The target is a putative XRE family transcriptional regulator from Termititax aidoneus, and the sequence used may be only one domain of it. Proteins of this family typically bind DNA through a helix-turn-helix fold.

Target sequence: MSRSERVKEEFGLKYDAKDIGAYIHKLRIAQKMSQYQLARCSGIGESVLMHTEKGSREPRLNTLLKIIDGLDMLPAEFWAEFN

The binder is a nanobody, a single antibody domain that usually meets its target through three loops, CDR1, CDR2 and CDR3. Both chains are numbered sequentially along the sequences shown.

Starting nanobody: QVQLQESGGGLVQPGGSLRLSCAASGSISSINNMGWYRQAPGKQREPVAISGARRRINYAEPVKGRFTISRDNAQNKVYLQMNSLKPEDTAVYYCWLLNLLTIRESWGQGTQVTVSS

Predicted structure:
């Protein structure tokens, strides 16, 4: 199997902090929440959420779990798209 | 594919009550936010009450203590009990559903609520 058959774009299942941050942003906007509101619901600082959404900082596991809870989702539901 | 049908709107005197209902049909996932928005003449559509998929319930400040949102997940319905209605509650009320898995929202056609003497 040639390397050309392994298209990185076809496997858009490889994720980094920017992908996770963009997904959080998309869910927040869809729920019509401001960054302030989601930060409050998550029990985190607004600056922490802003950097997480931008992907300029990798969130700690605890921070990410808090954001998922602030979105009113279970972790399994949040990760469903990342397959 | 999700259709939302509101009912229960109408004309009521100040201090009165109404109960809005919204039935969802079609391709409904198990993980949805549901709720109510309203739009008064000359104003932007605004949230009124939102029931999250799990446990979160949010009310707009002007309606806290007067309106109560509830859901019947078995029938895919959401309700808005509106008590102590005021003229400023006059608006078209829209049912809203957000599918959290597909990140797609759906809107009902709206039901008119008029609070007037």
């Amino acid at each position: 199997m040639s390397r050309s058959e392994r298209v990185k774009e076809e496997f858009g299942l490889k994720y980094d902090a920017k992908d996770i941050g963009a997904y959080i942003h998309k869910l927040r906007i869809a729920q019509k929440m401001s960054q302030y509101q989601l930060a409050r619901c998550s029990g985190i600082g607004e600056s922490v959420l802003m950097h997480t959404e931008k992907g300029s900082r990798e969130p700690r596991l605890n921070t990410l779990l808090k954001i998922i809870d602030g979105l009113d989702m279970l972790p399994a539901e949040f990760w469903a798209e990342f397959n | 594919q999700v259709q939302l049908q509101e009912s229960g709107g109408g004309l009521v005197q100040p201090g009165g009550s109404l109960r809005l209902s919204c039935a969802a049909s079609g391709s409904i996932s198990s993980i949805n936010n549901m709720g109510w928005y309203r739009q008064a003449p000359g104003k932007q559509r605004e949230p009124v009450a939102i029931s999250g998929a799990r446990r979160r319930i949010n009310y707009a400040e002007p309606v806290k203590g007067r309106f109560t949102i509830s859901r019947d997940n078995a029938q895919n319905k959401v309700y808005l009990q509106m008590n102590s209605l005021k003229p400023e509650d006059t608006a078209v009320y829209y049912c809203w559903l957000l599918n959290l898995l597909t990140i797609r929202e759906s809107w009902g056609q709206g039901t008119q609520v008029t609070v007037s003497s």

Everything reported here was computed, the structures and the verdicts alike; nothing was measured, and whether any of these designs really binds is unknown.

The modelled site on the target combined helical residues, among them L27, A30, Q31, D69 and E77, with the loop residues K32, D72, M73 and L74. One side was acidic, with D69, D72 and E77. The other offered nonpolar surface at L27 and A30, beside the basic K26 and K32. In the starting design, CDR2 covered the acidic side with three consecutive arginines, R54, R55 and R56. CDR3 covered the other side with W96, L98, L100 and I103, while its E105 formed a salt bridge with K32. From CDR1, I31 lay against E77. The starting design was the first current lead.

## R54H, in CDR2

This mutation replaced the binder's R54 with histidine. For the R54H variant, we'd expect binding to be stronger than the current lead's, and it became the new lead. R54 had paired its charge with the target's E77, touched D72 and L74, and made a hydrogen bond from its backbone to D72. H54 kept the backbone bond and those neighbors, exchanged the salt bridge for a hydrogen bond to E77, and added contact with M73 and E77. Histidine's aromatic ring, both polar and flat, may suit this mix of acidic and nonpolar neighbors.

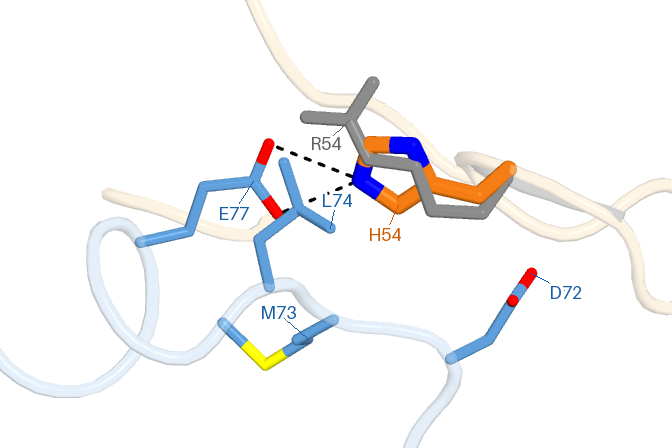
Close-up of R54H with target residues D72, M73, L74 and E77; the old side chain is gray, the new one orange and the target's residues blue. Only one of the repeated predictions is pictured each time, with dashes for its possible hydrogen bonds; the text follows the consensus of the predictions, so the two can differ.

## I103D, in CDR3

Here the binder's I103 became aspartate. Relative to the current lead, I103D was predicted to make a far poorer binder of the target, so the lead stayed as it was. I103 had rested against the target's Y23, K26 and L27. With D103, the model could not place the binder reliably, so no new contacts can be read. A likely reason is that a negative charge fits poorly against a surface that is partly nonpolar, even with K26 close by.

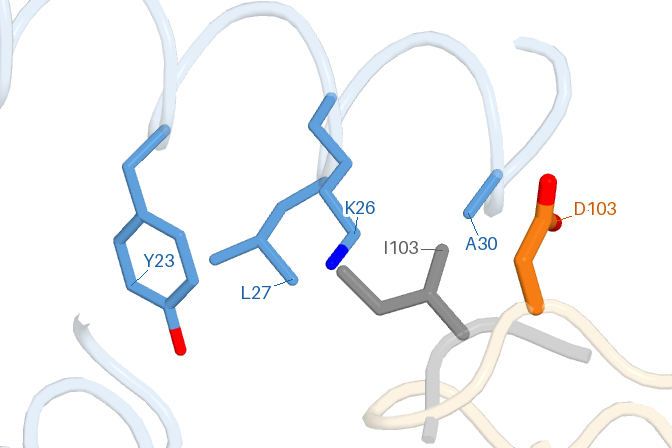
Close-up of I103D with target residues Y23, K26, L27 and A30.

## L98D, in CDR3

This mutation put aspartate in place of the binder's L98. Its predicted effect on target engagement was a large reduction relative to the current lead, which was kept. L98 had made nonpolar contact with the target's A30 and touched Q31 beside it. The model gave no dependable placement for the D98 variant, so what replaced those contacts is unknown. Aspartate is charged and smaller than leucine, and probably could not stand in for it beside A30.

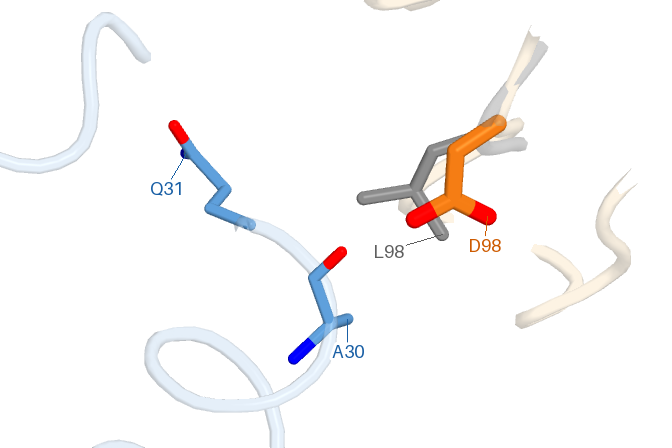
Close-up of L98D with target residues A30 and Q31.

## R55K, in CDR2

The binder's R55 was changed to lysine. Under R55K, predicted binding to the target was about the same, and the current lead was retained. R55 had formed a salt bridge with the target's D69 and a backbone hydrogen bond to D72. K55 did both as well. The two side chains share a positive charge, which is probably what D69 called for.

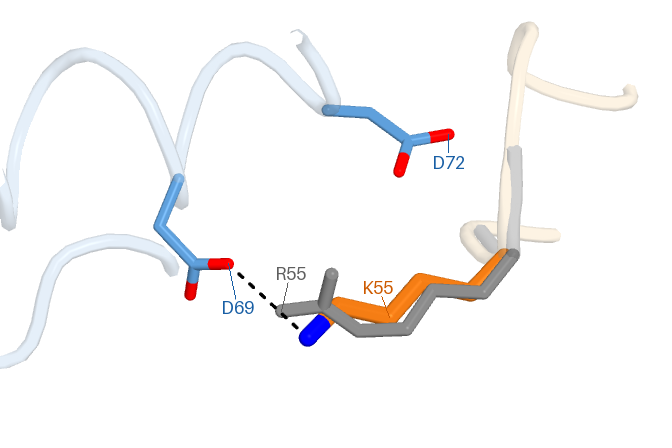
Close-up of R55K with target residues D69 and D72.

## R56L, in CDR2

The next mutation turned the binder's R56 into leucine. The R56L variant's predicted grip on the target was looser than before, and the lead did not change. The R56 side chain had made a hydrogen bond to the backbone of the target's G70 and had touched M33 and D72, while its own backbone bonded to D72. L56 kept the backbone bond and the contact with D72 but lost the rest. Elsewhere, H54 no longer touched E77 and I103 no longer touched Y23. Leucine's nonpolar side chain cannot make a hydrogen bond, which may account for part of the loss.

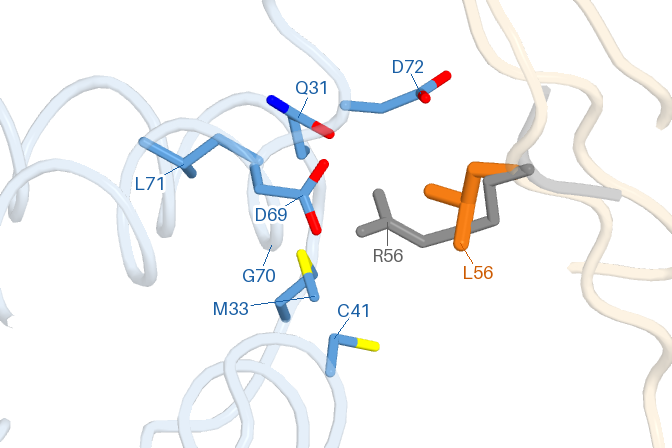
Close-up of R56L with target residues Q31, M33, C41, D69, G70, L71 and D72.

## A53P, in CDR2

This design exchanged the binder's A53 for proline. For the A53P variant, we'd expect binding to be stronger than the current lead's, and it took over as lead. A53 had contributed a backbone hydrogen bond to the target's D72. P53 gave that up and instead rested its side chain against D72. In CDR3, L101 gained contact with E77. Proline's larger nonpolar side chain may have helped by covering more surface, but the contacts do not fully explain why this outweighed a lost hydrogen bond.

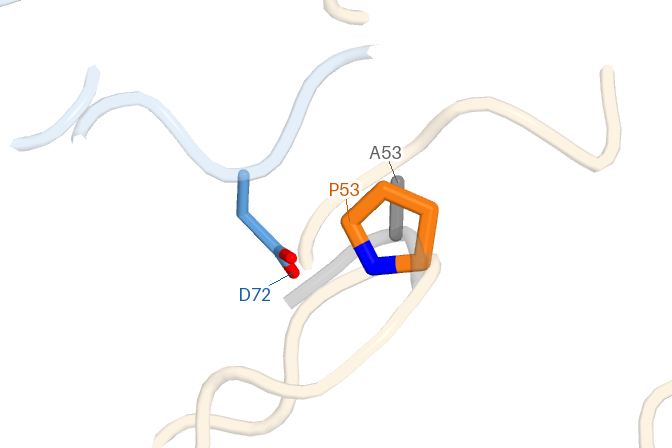
Close-up of A53P with target residue D72.

## L101Y, in CDR3

The binder's L101, which had just come into contact with E77, was changed to tyrosine. Relative to the current lead, L101Y was predicted to make a poorer binder of the target, and the lead stood. Y101 still touched E77 and also reached A80, so the contacts alone do not explain the decline. The larger aromatic side chain may simply have fitted less well.

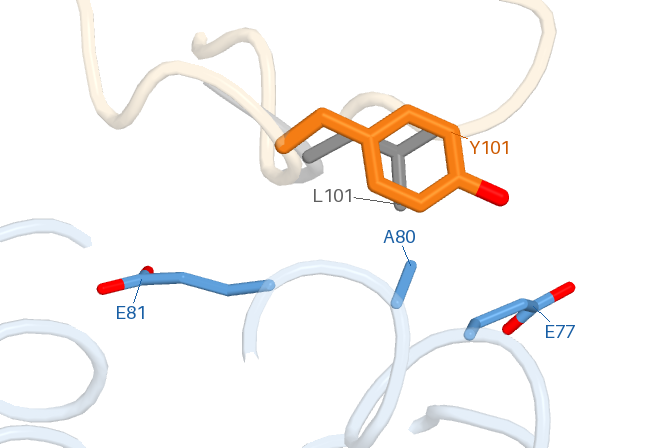
Close-up of L101Y with target residues E77, A80 and E81.

## L101W, in CDR3

The same leucine was next replaced with tryptophan. The predicted effect of L101W on target engagement was a reduction relative to the current lead, which stayed in place. W101 touched the target's A80 instead of E77. Nearby, L100 lost its contact with M73 and I103 lost its contact with Y23. Tryptophan is much bulkier than leucine, so crowding could have disturbed the neighboring CDR3 contacts.

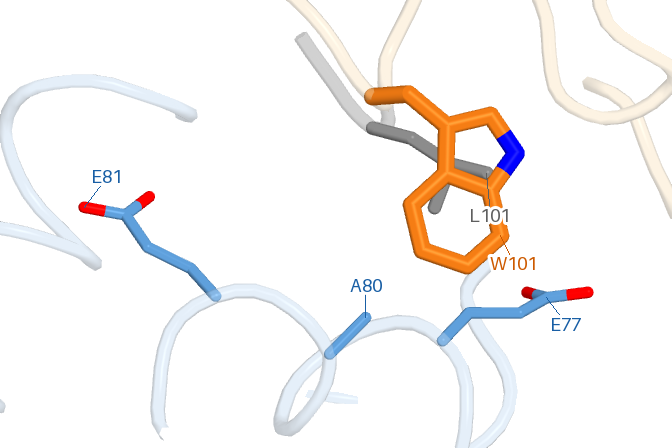
Close-up of L101W with target residues E77, A80 and E81.

## W96G, in CDR3

This mutation cut the binder's W96 back to glycine. Under W96G, predicted binding to the target was far worse, and the lead was unchanged. W96 had lain against the target's K32; G96 made no lasting contact. The framework residue Y37 also came away from K32, while I103 moved from Y23 to A30. Losing a large aromatic side chain probably left much of this area uncovered.

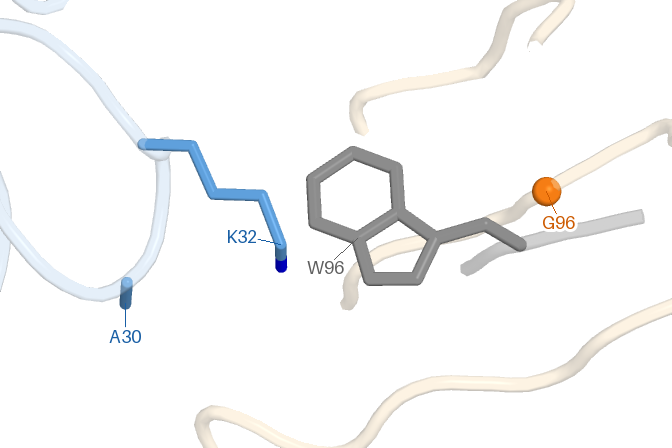
Close-up of W96G with target residues A30 and K32.

## L101F, in CDR3

L101 was altered again, this time to phenylalanine. The L101F variant's predicted grip on the target was looser than before, and the current lead was kept. F101 touched the target's E81 where L101 had touched E77. Phenylalanine is nonpolar like leucine, so polarity is unlikely to be the problem; its larger size, shared with tyrosine and tryptophan, is a more plausible one.

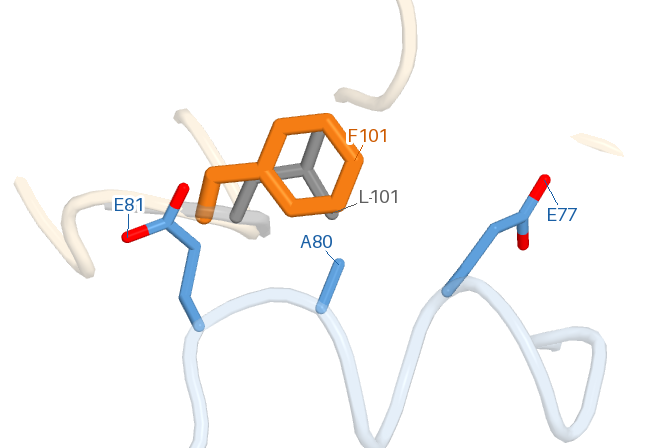
Close-up of L101F with target residues E77, A80 and E81.

## R55N, in CDR2

The binder's R55 was changed once more, now to asparagine. For the R55N variant, we'd expect binding to be weaker than the current lead's, so the lead remained. R55 had held a salt bridge with the target's D69 and a backbone hydrogen bond to D72; N55 kept only marginal contact with D72. R56 took up the salt bridge with D69, but this apparently did not make up the difference. Asparagine has no charge, whereas the earlier lysine at this position had kept both the charge and the predicted strength.

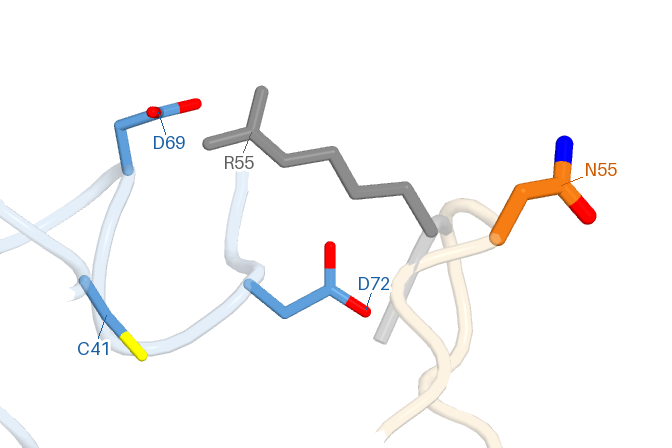
Close-up of R55N with target residues C41, D69 and D72.

## G52K, in CDR2

Here the binder's G52 became lysine. Relative to the current lead, G52K was predicted to make a far poorer binder of the target, and the lead was retained. G52 had made only slight contact with the target's D72. The model found no reliable placement for the K52 variant, so its contacts cannot explain the result. Opposite charges might have been expected to help near D72; perhaps there was too little room for a long side chain.

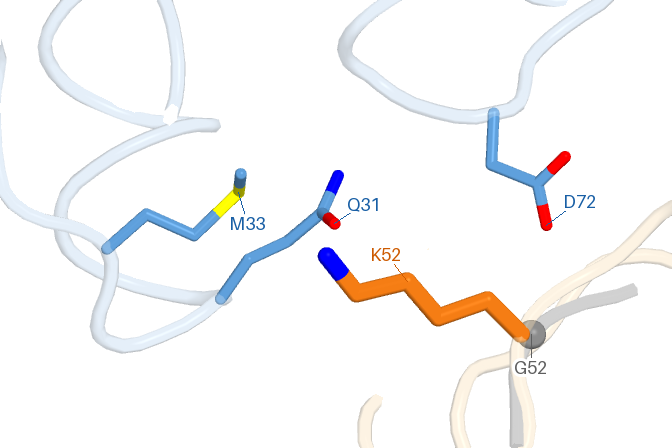
Close-up of G52K, with the variant laid onto the earlier design's pose and target residues Q31, M33 and D72 drawn.

## I103G, in CDR3

This mutation reduced the binder's I103 to glycine. The predicted effect of I103G on target engagement was an improvement over the current lead, and this design became the new lead. The isoleucine's contacts with the target's Y23, K26 and L27 disappeared, and G103 made a backbone hydrogen bond to K32. L98 gained contact with K32, while W96 and Y37 lost theirs and N33 lost its hydrogen bond to Q31. With so many contacts lost, the tally does not explain the gain. The small size of glycine may have let CDR3 settle differently.

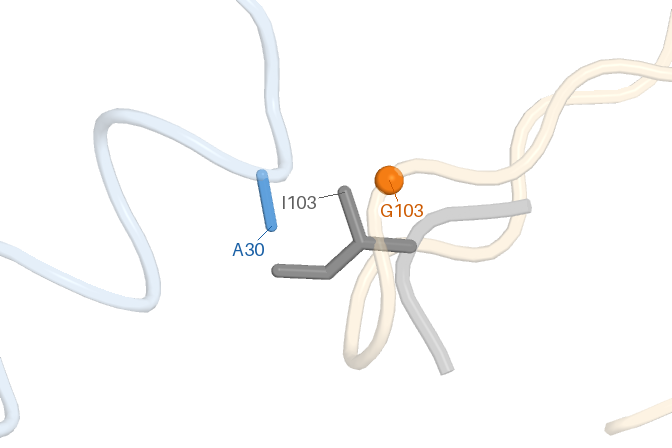
Close-up of I103G, with the old binder laid onto the new pose and target residue A30 drawn.

## I31L, in CDR1

The binder's I31 was replaced with leucine. Under I31L, predicted binding to the target was about the same, and the current lead stayed. I31 had touched the target's M73 and E77; L31 kept only E77. Isoleucine and leucine are both nonpolar and equal in size, which may be why the exchange mattered so little.

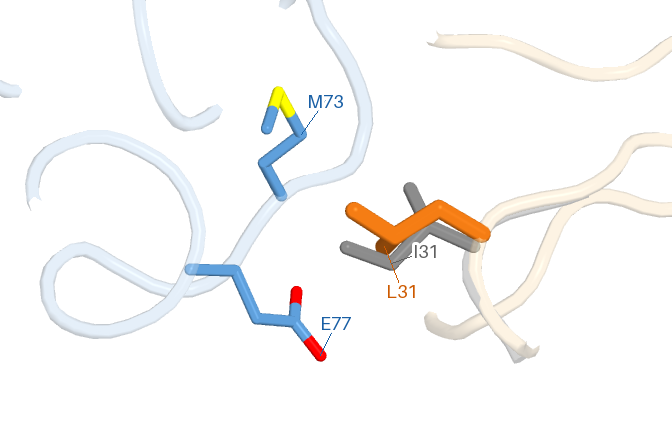
Close-up of I31L with target residues M73 and E77.

## G103A, in CDR3

Position 103 was changed again, from glycine to alanine. The G103A variant's predicted grip on the target was looser than before, and the lead held. G103 had made a backbone hydrogen bond to the target's K32. A103 lost it and touched A30 instead. Even alanine's small side chain may be more than this spot readily accepts.

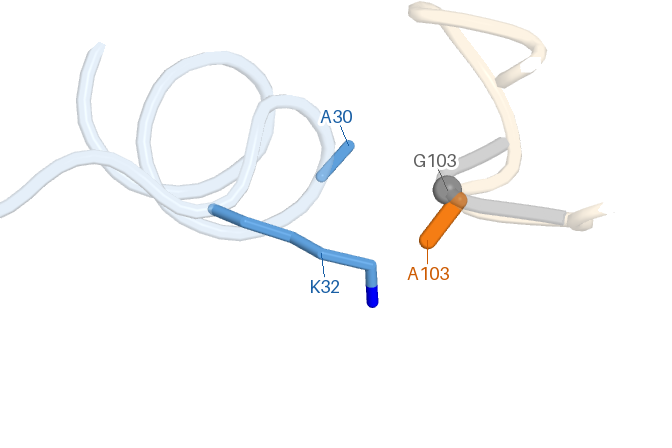
Close-up of G103A with target residues A30 and K32.

## L100A, in CDR3

This mutation shortened the binder's L100 to alanine. For the L100A variant, we'd expect binding to be weaker than the current lead's, which therefore stayed as it was. Both L100 and A100 touched the target's Q31, and R56 even gained contact with M33. Alanine offers less nonpolar surface than leucine, which could explain the decline although the contact with Q31 persisted.

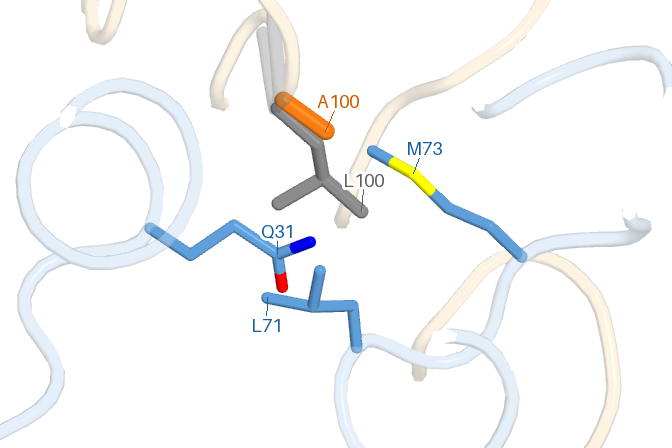
Close-up of L100A with target residues Q31, L71 and M73.

## The final design and what this target wants

The best design overall was the lead that came from I103G. It carried R54H, A53P and I103G together, and its predicted binding was far stronger than the starting design's.

Final nanobody: QVQLQESGGGLVQPGGSLRLSCAASGSISSINNMGWYRQAPGKQREPVAISGPHRRINYAEPVKGRFTISRDNAQNKVYLQMNSLKPEDTAVYYCWLLNLLTGRESWGQGTQVTVSS

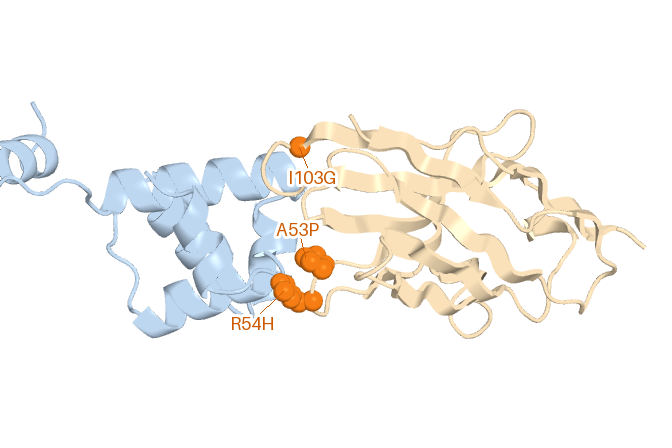
The whole final complex, with the target pale blue, the binder pale orange and the side chains that differ from the start shown as orange spheres.

The predictions favor a CDR2 that answers the target's acidic side with specific side chains. Position 55 wants a positive charge facing D69: arginine and lysine were about equal, and uncharged asparagine was worse. Position 56 favors arginine, which can make hydrogen bonds, over leucine. Position 54 favors histidine over arginine beside D72 and E77, and position 53 favors proline over alanine. Positive charge is not enough by itself, since lysine at position 52 was far worse than glycine.

In CDR3, leucine is favored at position 100 over the smaller alanine, and at position 101 over the larger tyrosine, tryptophan and phenylalanine. Aspartate should be avoided at position 98, beside A30 and Q31. Tryptophan at position 96 was far better than glycine, but that was tested before I103G, after which W96 no longer touched K32, so its role in the final design is less certain. Position 103 wants glycine: alanine and isoleucine were both less favorable, and aspartate fared very badly in an earlier lead. In CDR1, position 31 accepts either isoleucine or leucine near E77.

The broader lesson is to match charge where the target is acidic, keep nonpolar side chains of the right size in CDR3, and leave room where the loops come close. Filling a gap or adding a contact did not reliably improve the prediction.